# Fitting a nanobody to a transcriptional antiterminator

A β-sheet surface poses a mixed chemical problem: hydrophobic side chains lie among charged and polar ones, and a binder must cover the former without denying the latter their hydrogen bonds. The target here is a transcriptional antiterminator from Paraglaciecola, possibly a single domain of it.

Target sequence: MKCAEQDYIEIACLYKLRVELLTKNDSRIEGVARDTKYNAHKQECIVIETIERLESVPLDTIIAMRALETNPHFTLLTFSS

Starting nanobody: EVQLQESGGGLVQAGGSLRLSCAASGRTISTYTMGWFRQAPGKEREFVAEILAIGDYTYYADSVKGRFTISRDNAKNTVYLQMNSLKPEDTAVYYCAAQRDPFNPDYYWGQGTQVTVSS

Backbone model:
């Protein structure tokens, strides 16, 4: 993940933005960006608060992030991997 | 609260196969990261395999990569570990685990099932 892409992940978490993530295998997850954390496999993840649970999404599996609320930083980002 | 029960362990010759099952109850596991760990006598419990809630991404310890496959059947609320090409060093008690959340170090653990691989 490039530095600019990492910055937007951090922005989403800083402002607790509601986002939708698309993963490389076409899975989708929607929720509030809570924070980043390394998992047991030493992968950096974004922690998403869904309606049901907190879920970890490894950053290297994400191909797109869409903001679900208006903000001055981004609406839709596509990630080079 | 998630309750986990492993089954399918036993005695098998080196080179053989076993399939472990982990039946979950109390909650559906569709939103849980699920895993398998193992502990040989006198050793620390070690990671074997994990399947993420999102996308069913899988991860394996290097020692089992290519031989073991973790899978999930959400309709049966069950996680599996297919173990192929078993070696004596795979002998251990195998535990099913469910991650409580990314910030909580605790897991829900099963009671374990013994796998013994003989020559």
């Amino acid at each position: 993940m490039k530095c600019a892409e990492q910055d937007y992940i951090e922005i989403a978490c800083l402002y607790k933005l509601r986002v939708e993530l698309l993963t490389k295998n076409d899975s989708r997850i929607e929720g509030v960006a809570r924070d980043t954390k390394y998992n047991a496999h030493k992968q950096e993840c974004i922690v998403i608060e869904t309606i049901e649970r907190l879920e970890s999404v490894p950053l290297d599996t994400i191909i797109a992030m869409r903001a679900l609320e208006t903000n001055p930083h981004f609406t839709l980002l596509t990630f080079s991997s | 609260e998630v309750q986990l029960q492993e089954s399918g362990g036993g005695l098998v010759q080196a080179g053989g196969s076993l399939r472990l099952s982990c039946a979950a109850s109390g909650r559906t596991i569709s939103t849980y990261t699920m895993g398998w760990f193992r502990q040989a006598p006198g050793k620390e419990r070690e990671f074997v395999a994990e399947i993420l809630a999102i996308g069913d991404y899988t991860y394996y310890a290097d020692s089992v990569k290519g031989r073991f496959t973790i899978s999930r059947d959400n309709a049966k609320n069950t996680v599996y570990l297919q173990m192929n090409s078993l070696k004596p060093e795979d002998t251990a008690v195998y535990y099913c685990a469910a991650q409580r959340d990314p910030f909580n170090p605790d897991y829900y653990w099963g009671q374990g099932t013994q796998v013994t691989v003989s020559s």

All structures and binding changes described here are computational predictions, not observations. Numbering runs sequentially along each chain, without an antibody scheme. Each variant is built from, and compared with, the working design, the best so far.

## The loops at target R53 and N25

Q99→D + R100→K alters two CDR3 residues whose backbones hydrogen-bond to target R53. Swap these in and the nanobody ends up a stronger predicted binder. Both backbone bonds persist, and binder I54 gains contact with target T23. A more negative loop may suit the arginine, although no new side-chain bond appears. Both substitutions enter the working design.

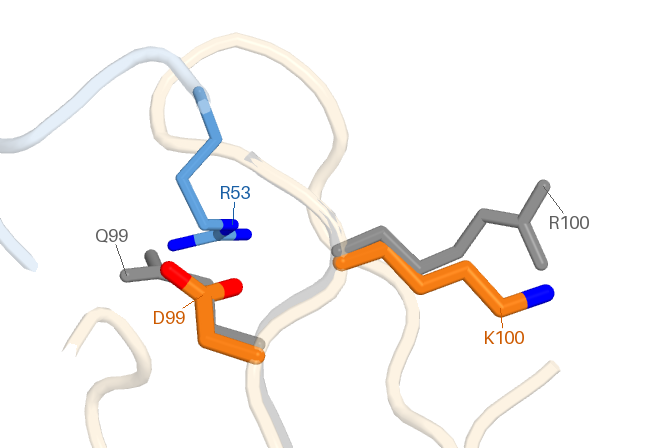
Q99→D + R100→K beside target R53, with old side chains in gray, new ones in orange and target residues in blue. Only one of the repeated predictions is pictured each time, with dashes for its possible hydrogen bonds; a bond that most other predictions lack is treated as absent in the text.

I54→Q + G55→N changes CDR2, where the isoleucine packs against target T23, S27, I29 and V57 and the glycine backbone bonds to N25. With this pair, the predicted association deteriorates sharply. No reliable binding mode emerges. Glutamine may suit the hydrophobic patch poorly, or the loop may need glycine's flexibility.

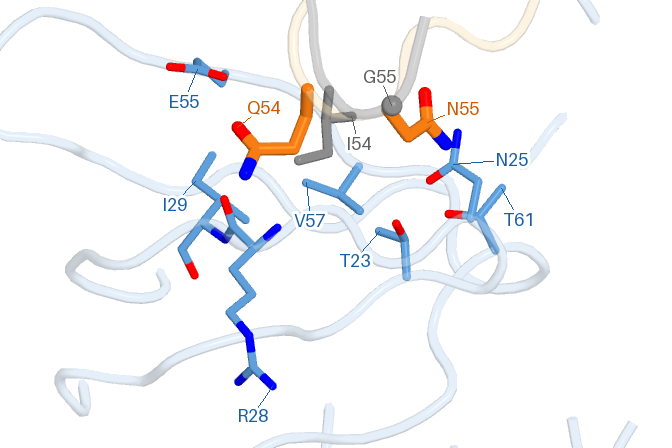
I54→Q + G55→N, overlaid on the earlier design's pose, near target T23, N25, I29 and V57.

## The strands around target V47 and P58

L52→F + D99→E replaces a leucine touching target P58 and an aspartate whose backbone bonds to R53. The modelled interaction gains greatly in strength. F52 reaches target C45 and S56 as well as P58, while E99 keeps the backbone bond. Binder E50 gains a hydrogen bond to target N39, though binder P102 loses contact with E55 and S56. The ring plausibly fills space that leucine leaves empty, but the two effects cannot be separated. Both substitutions are carried forward.

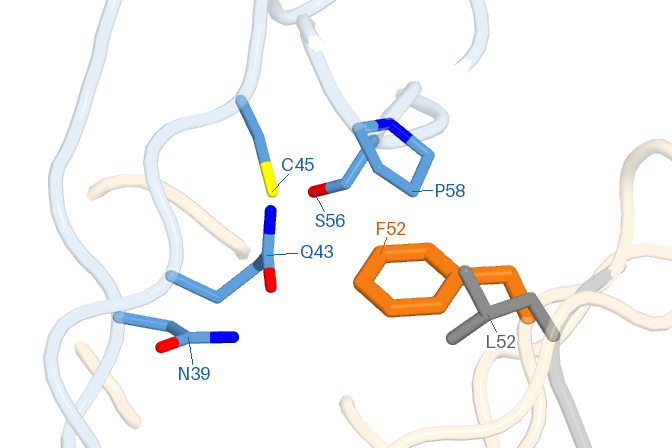
L52→F among target C45, S56 and P58.

I54→T + P102→S alters the isoleucine, which now also touches target R28, and a CDR3 proline resting on target V47 and L54. Per the model, this probably impairs recognition severely. The complex has no dependable arrangement, perhaps because hydroxyl groups replace hydrocarbon at two hydrophobic patches.

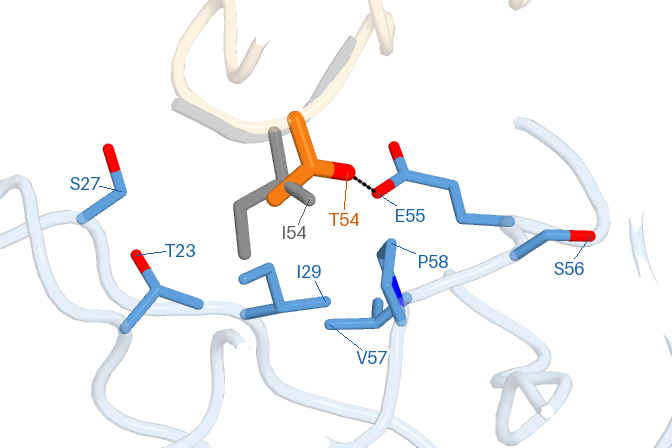
I54→T near target T23, S27, I29 and V57.

F52→L + P102→D changes the ring over target C45, S56 and P58 and the proline over V47 and L54. The binder bearing them is predicted to engage far less tightly. Its placement is uncertain. Burying a carboxylate against hydrocarbon would be costly, and the smaller leucine may add to the loss.

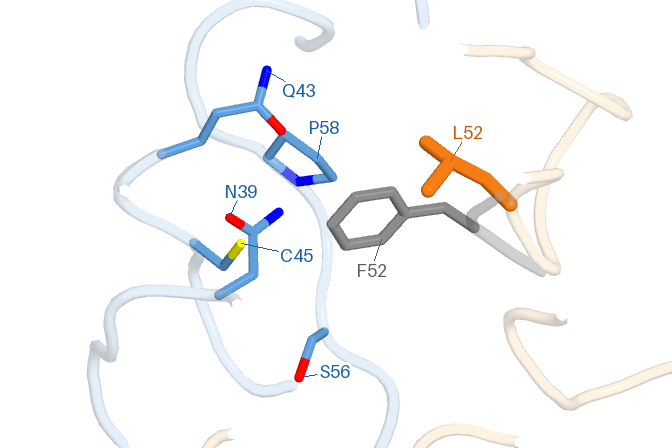
F52→L beside target C45, S56 and P58.

F52→L + I54→V shortens the side chains covering target P58 and I29, respectively. Once both are made, the computed interaction is badly undermined. L52 retains only P58, and V54 touches target I29, E55 and V57 but no longer T23, S27 or R28. Hydrogen bonds from binder E50 to target N39 and binder Y59 to target D60 also vanish. Both replacements are hydrophobic, so size and shape appear to matter too.

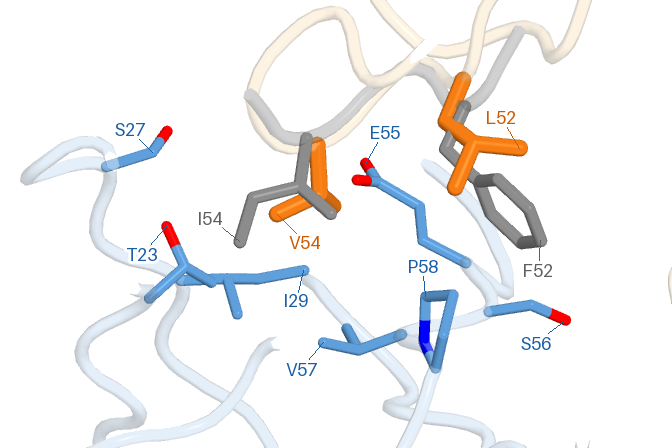
F52→L + I54→V near target I29, E55, V57 and P58.

F52→L + P102→V again removes the ring over target C45, S56 and P58, along with the proline on V47 and L54. Swap these in and the binder is expected to end up much weaker. V102 keeps proline's partners, adds target E55 and S56, and bonds through its backbone to K37. However, L52 touches only P58, and binder E50 loses its bond to target N39 and its packing against H41. Extra CDR3 contacts apparently cannot offset these losses, or perhaps the loss of proline's rigidity.

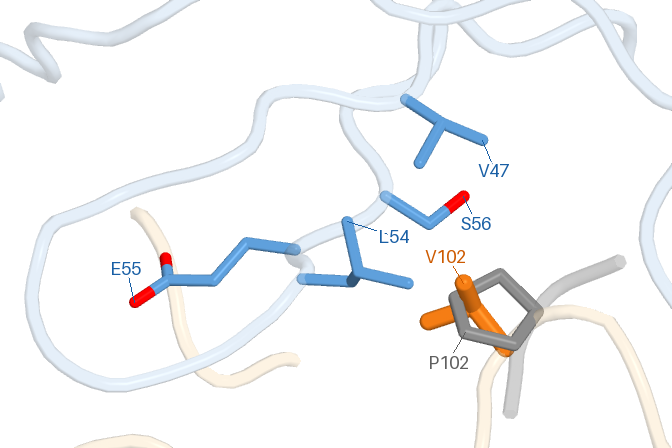
P102→V against target V47, L54, E55 and S56.

## The polar rim and aromatic contacts

Y32→K + E50→R replaces a CDR1 tyrosine lying against target R53 and the glutamate bonded to N39 and H41. With these, the modelled association deteriorates greatly. No credible complex forms in the prediction. Lysine may repel R53, and arginine cannot accept hydrogen bonds as glutamate does.

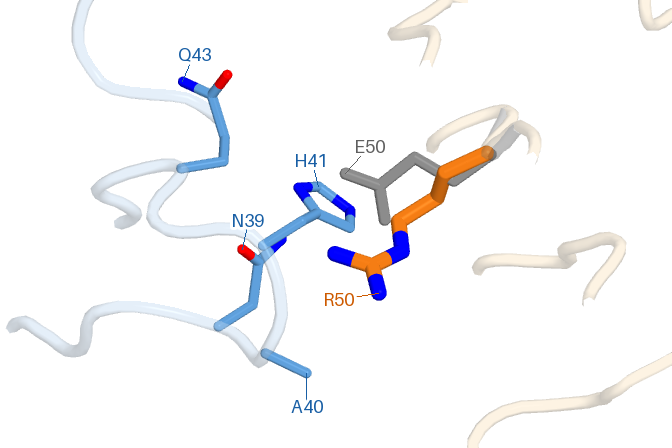
E50→R, overlaid on the earlier design's pose, near target N39, H41 and Q43.

G55→S + F103→N alters the glycine bonded to target N25 and a ring packed against R34, D35, V47 and L54. The predicted interaction loses much of its strength, and the binder's position is unresolved. Asparagine probably covers the hydrophobic pair poorly, while serine may strain the CDR2 turn.

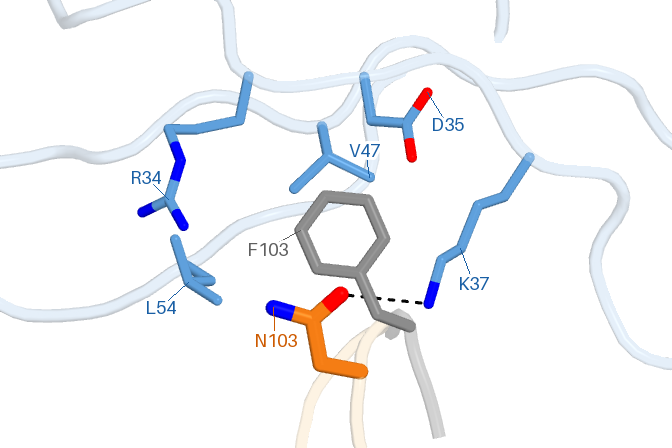
F103→N among target R34, D35, V47 and L54.

Y57→N + F103→M changes that same ring and a tyrosine that hydrogen-bonds to target T23, K24 and N25 and packs against T61. Per the model, recognition probably stays about intact. N57 retains a bond to N25 and contact with T61, and M103 touches target D35, K37 and V47. Each seems to preserve enough of its predecessor's role. With no clear gain, the working design stands.

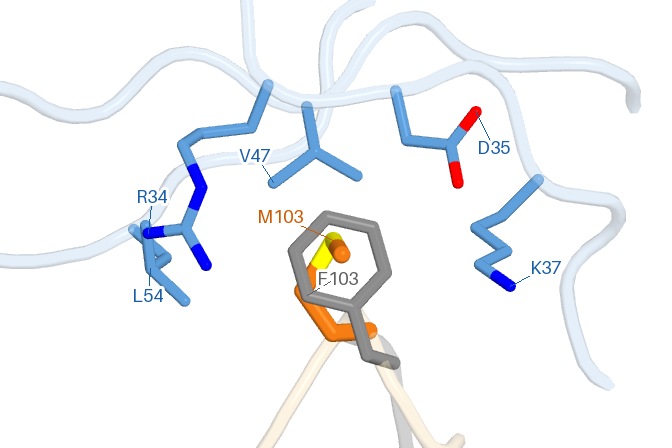
F103→M near target D35, K37 and V47.

E50→L + Y57→R replaces the hydrogen-bonding partners of target N39 and H41 and of the T23–N25 stretch. The binder bearing this pair is expected to engage much less tightly. The model cannot place it with confidence. Leucine offers no side-chain hydrogen bonds, and arginine may be unwelcome near target K24.

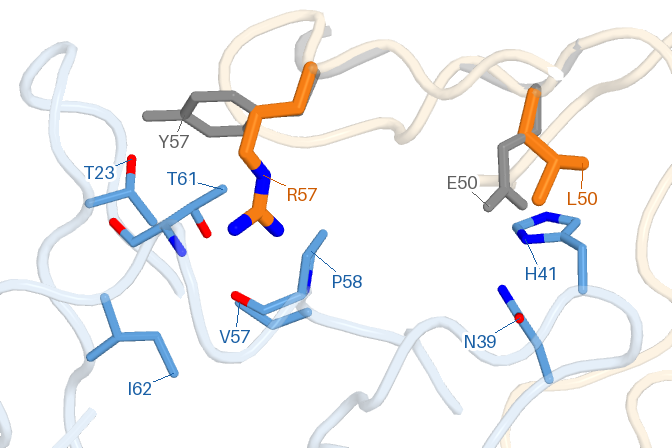
E50→L + Y57→R, overlaid on the earlier design's pose, near target T23, N39, H41 and T61.

A53→S + Y59→F alters an alanine that grazes target E55 and a tyrosine that packs against Q43 and P58 and bonds to D60. Once these are made, the predicted interaction is undermined. S53 bonds to E55, and F59 keeps its packing and adds target H41, but the D60 bond disappears with the hydroxyl. Binder I54 also loses target T23, S27 and R28, suggesting that the new bond does not repay a shift in the loop.

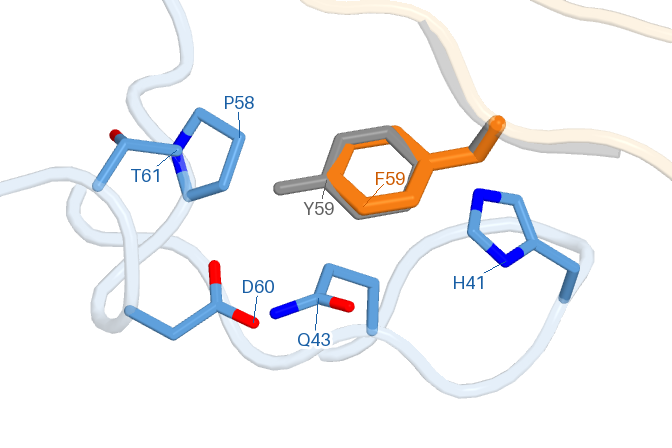
Y59→F near target H41, Q43, P58 and D60.

## CDR2 and its flanking loops

F52→W + E99→Q changes the ring on target C45, S56 and P58 and the residue whose backbone bonds to R53. Swap these in and the result is a far weaker predicted binder, with no settled orientation. Tryptophan may be too bulky, although the lost negative charge could also contribute.

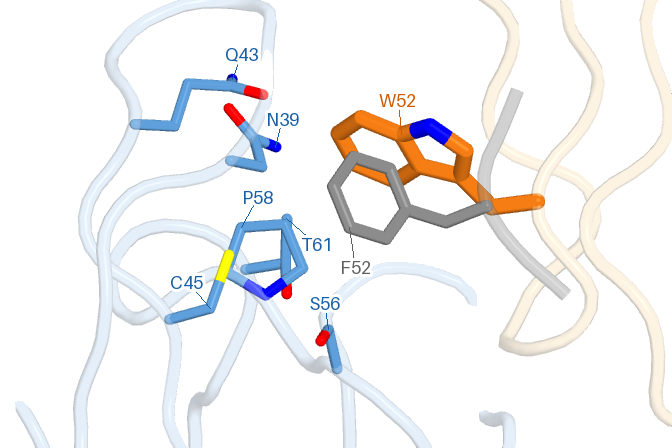
F52→W among target C45, S56 and P58.

F52→G + F103→L replaces the rings covering target P58 and V47, respectively. With both changed, the computed association deteriorates steeply. No trustworthy geometry is found. Glycine would leave a gap, and branched leucine may not follow the surface as phenylalanine or flexible methionine can.

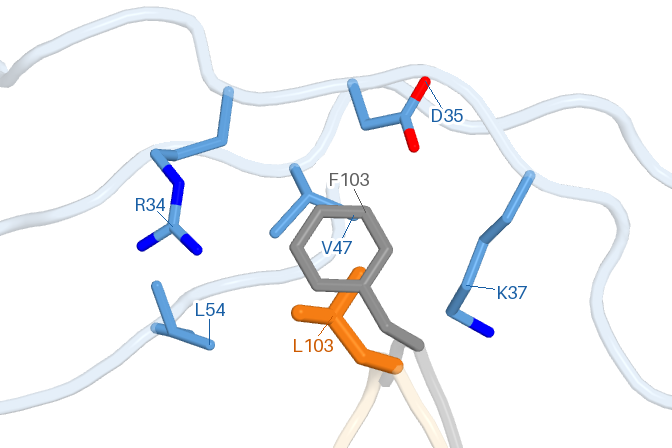
F103→L near target R34, D35, V47 and L54.

A53→K + Y57→N alters the alanine beside target E55 and the tyrosine bonded along T23–N25. The modelled interaction loses a great deal of strength, leaving the binding mode undefined. Because N57 is tolerated alongside M103, suspicion falls on lysine, whose bulk may outweigh any attraction to E55.

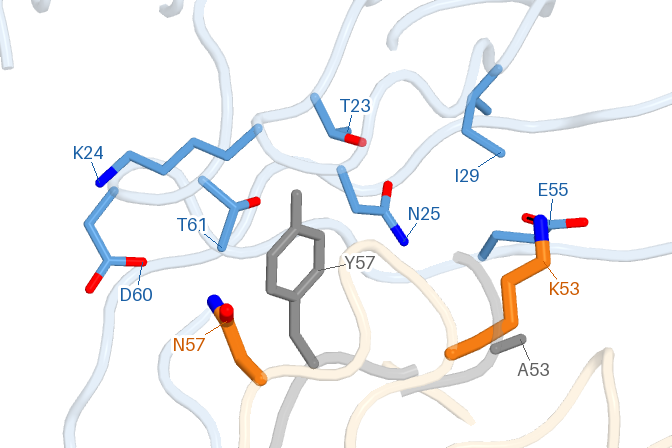
A53→K + Y57→N near target T23, N25, E55 and T61.

T31→D + Y57→Q replaces a threonine that packs against target R53 and bonds to it through the backbone, plus the tyrosine at T23–N25. Per the model, recognition is probably severely impaired. No convincing docked structure results, so contacts cannot explain why an acid near arginine and an amide only slightly longer than asparagine fare so poorly together.

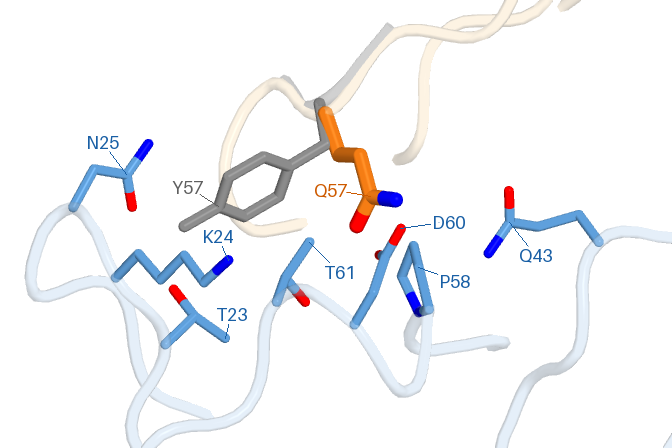
Y57→Q, overlaid on the earlier design's pose, near target T23, K24, N25 and T61.

## What the target asks of a binder

The best design overall carries L52→F + Q99→E + R100→K. It is predicted to bind far better than the starting nanobody, with moderate confidence in its modelled interface.

Final sequence: EVQLQESGGGLVQAGGSLRLSCAASGRTISTYTMGWFRQAPGKEREFVAEIFAIGDYTYYADSVKGRFTISRDNAKNTVYLQMNSLKPEDTAVYYCAAEKDPFNPDYYWGQGTQVTVSS

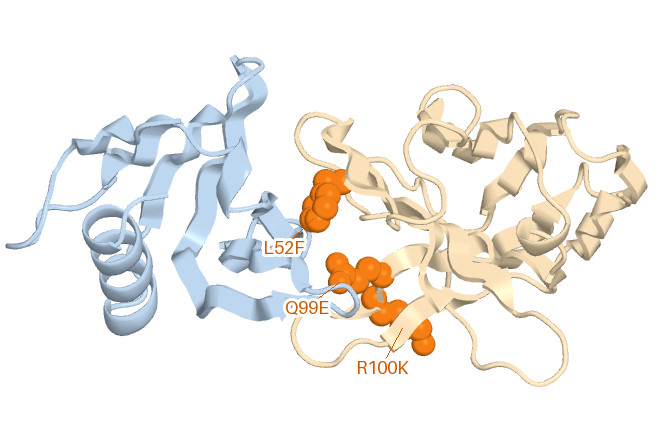
The final complex, with the target in pale blue, the binder in pale orange and side chains that differ from the start as orange spheres.

Because substitutions come in pairs, preferences at single positions remain inferences. The predictions favor closely fitted hydrophobic side chains: binder F52 over target C45, S56 and P58, binder I54 over target I29 and V57, and binder P102 and F103 over target V47 and L54. Methionine appears acceptable at binder position 103.

Around these, they favor hydrogen-bonding groups: binder E50 for target N39 and H41, binder Y59 for target D60, and tyrosine, or possibly asparagine, at binder position 57 for target N25. Target R53 is held by binder T31 and Y32 and the backbones of E99 and K100. Binder A53 and G55 seem best left small.

The predictions argue against shrinking or enlarging binder F52, placing polar groups on the hydrophobic patches, and introducing long positive side chains at binder positions 32, 50, 53 or 57.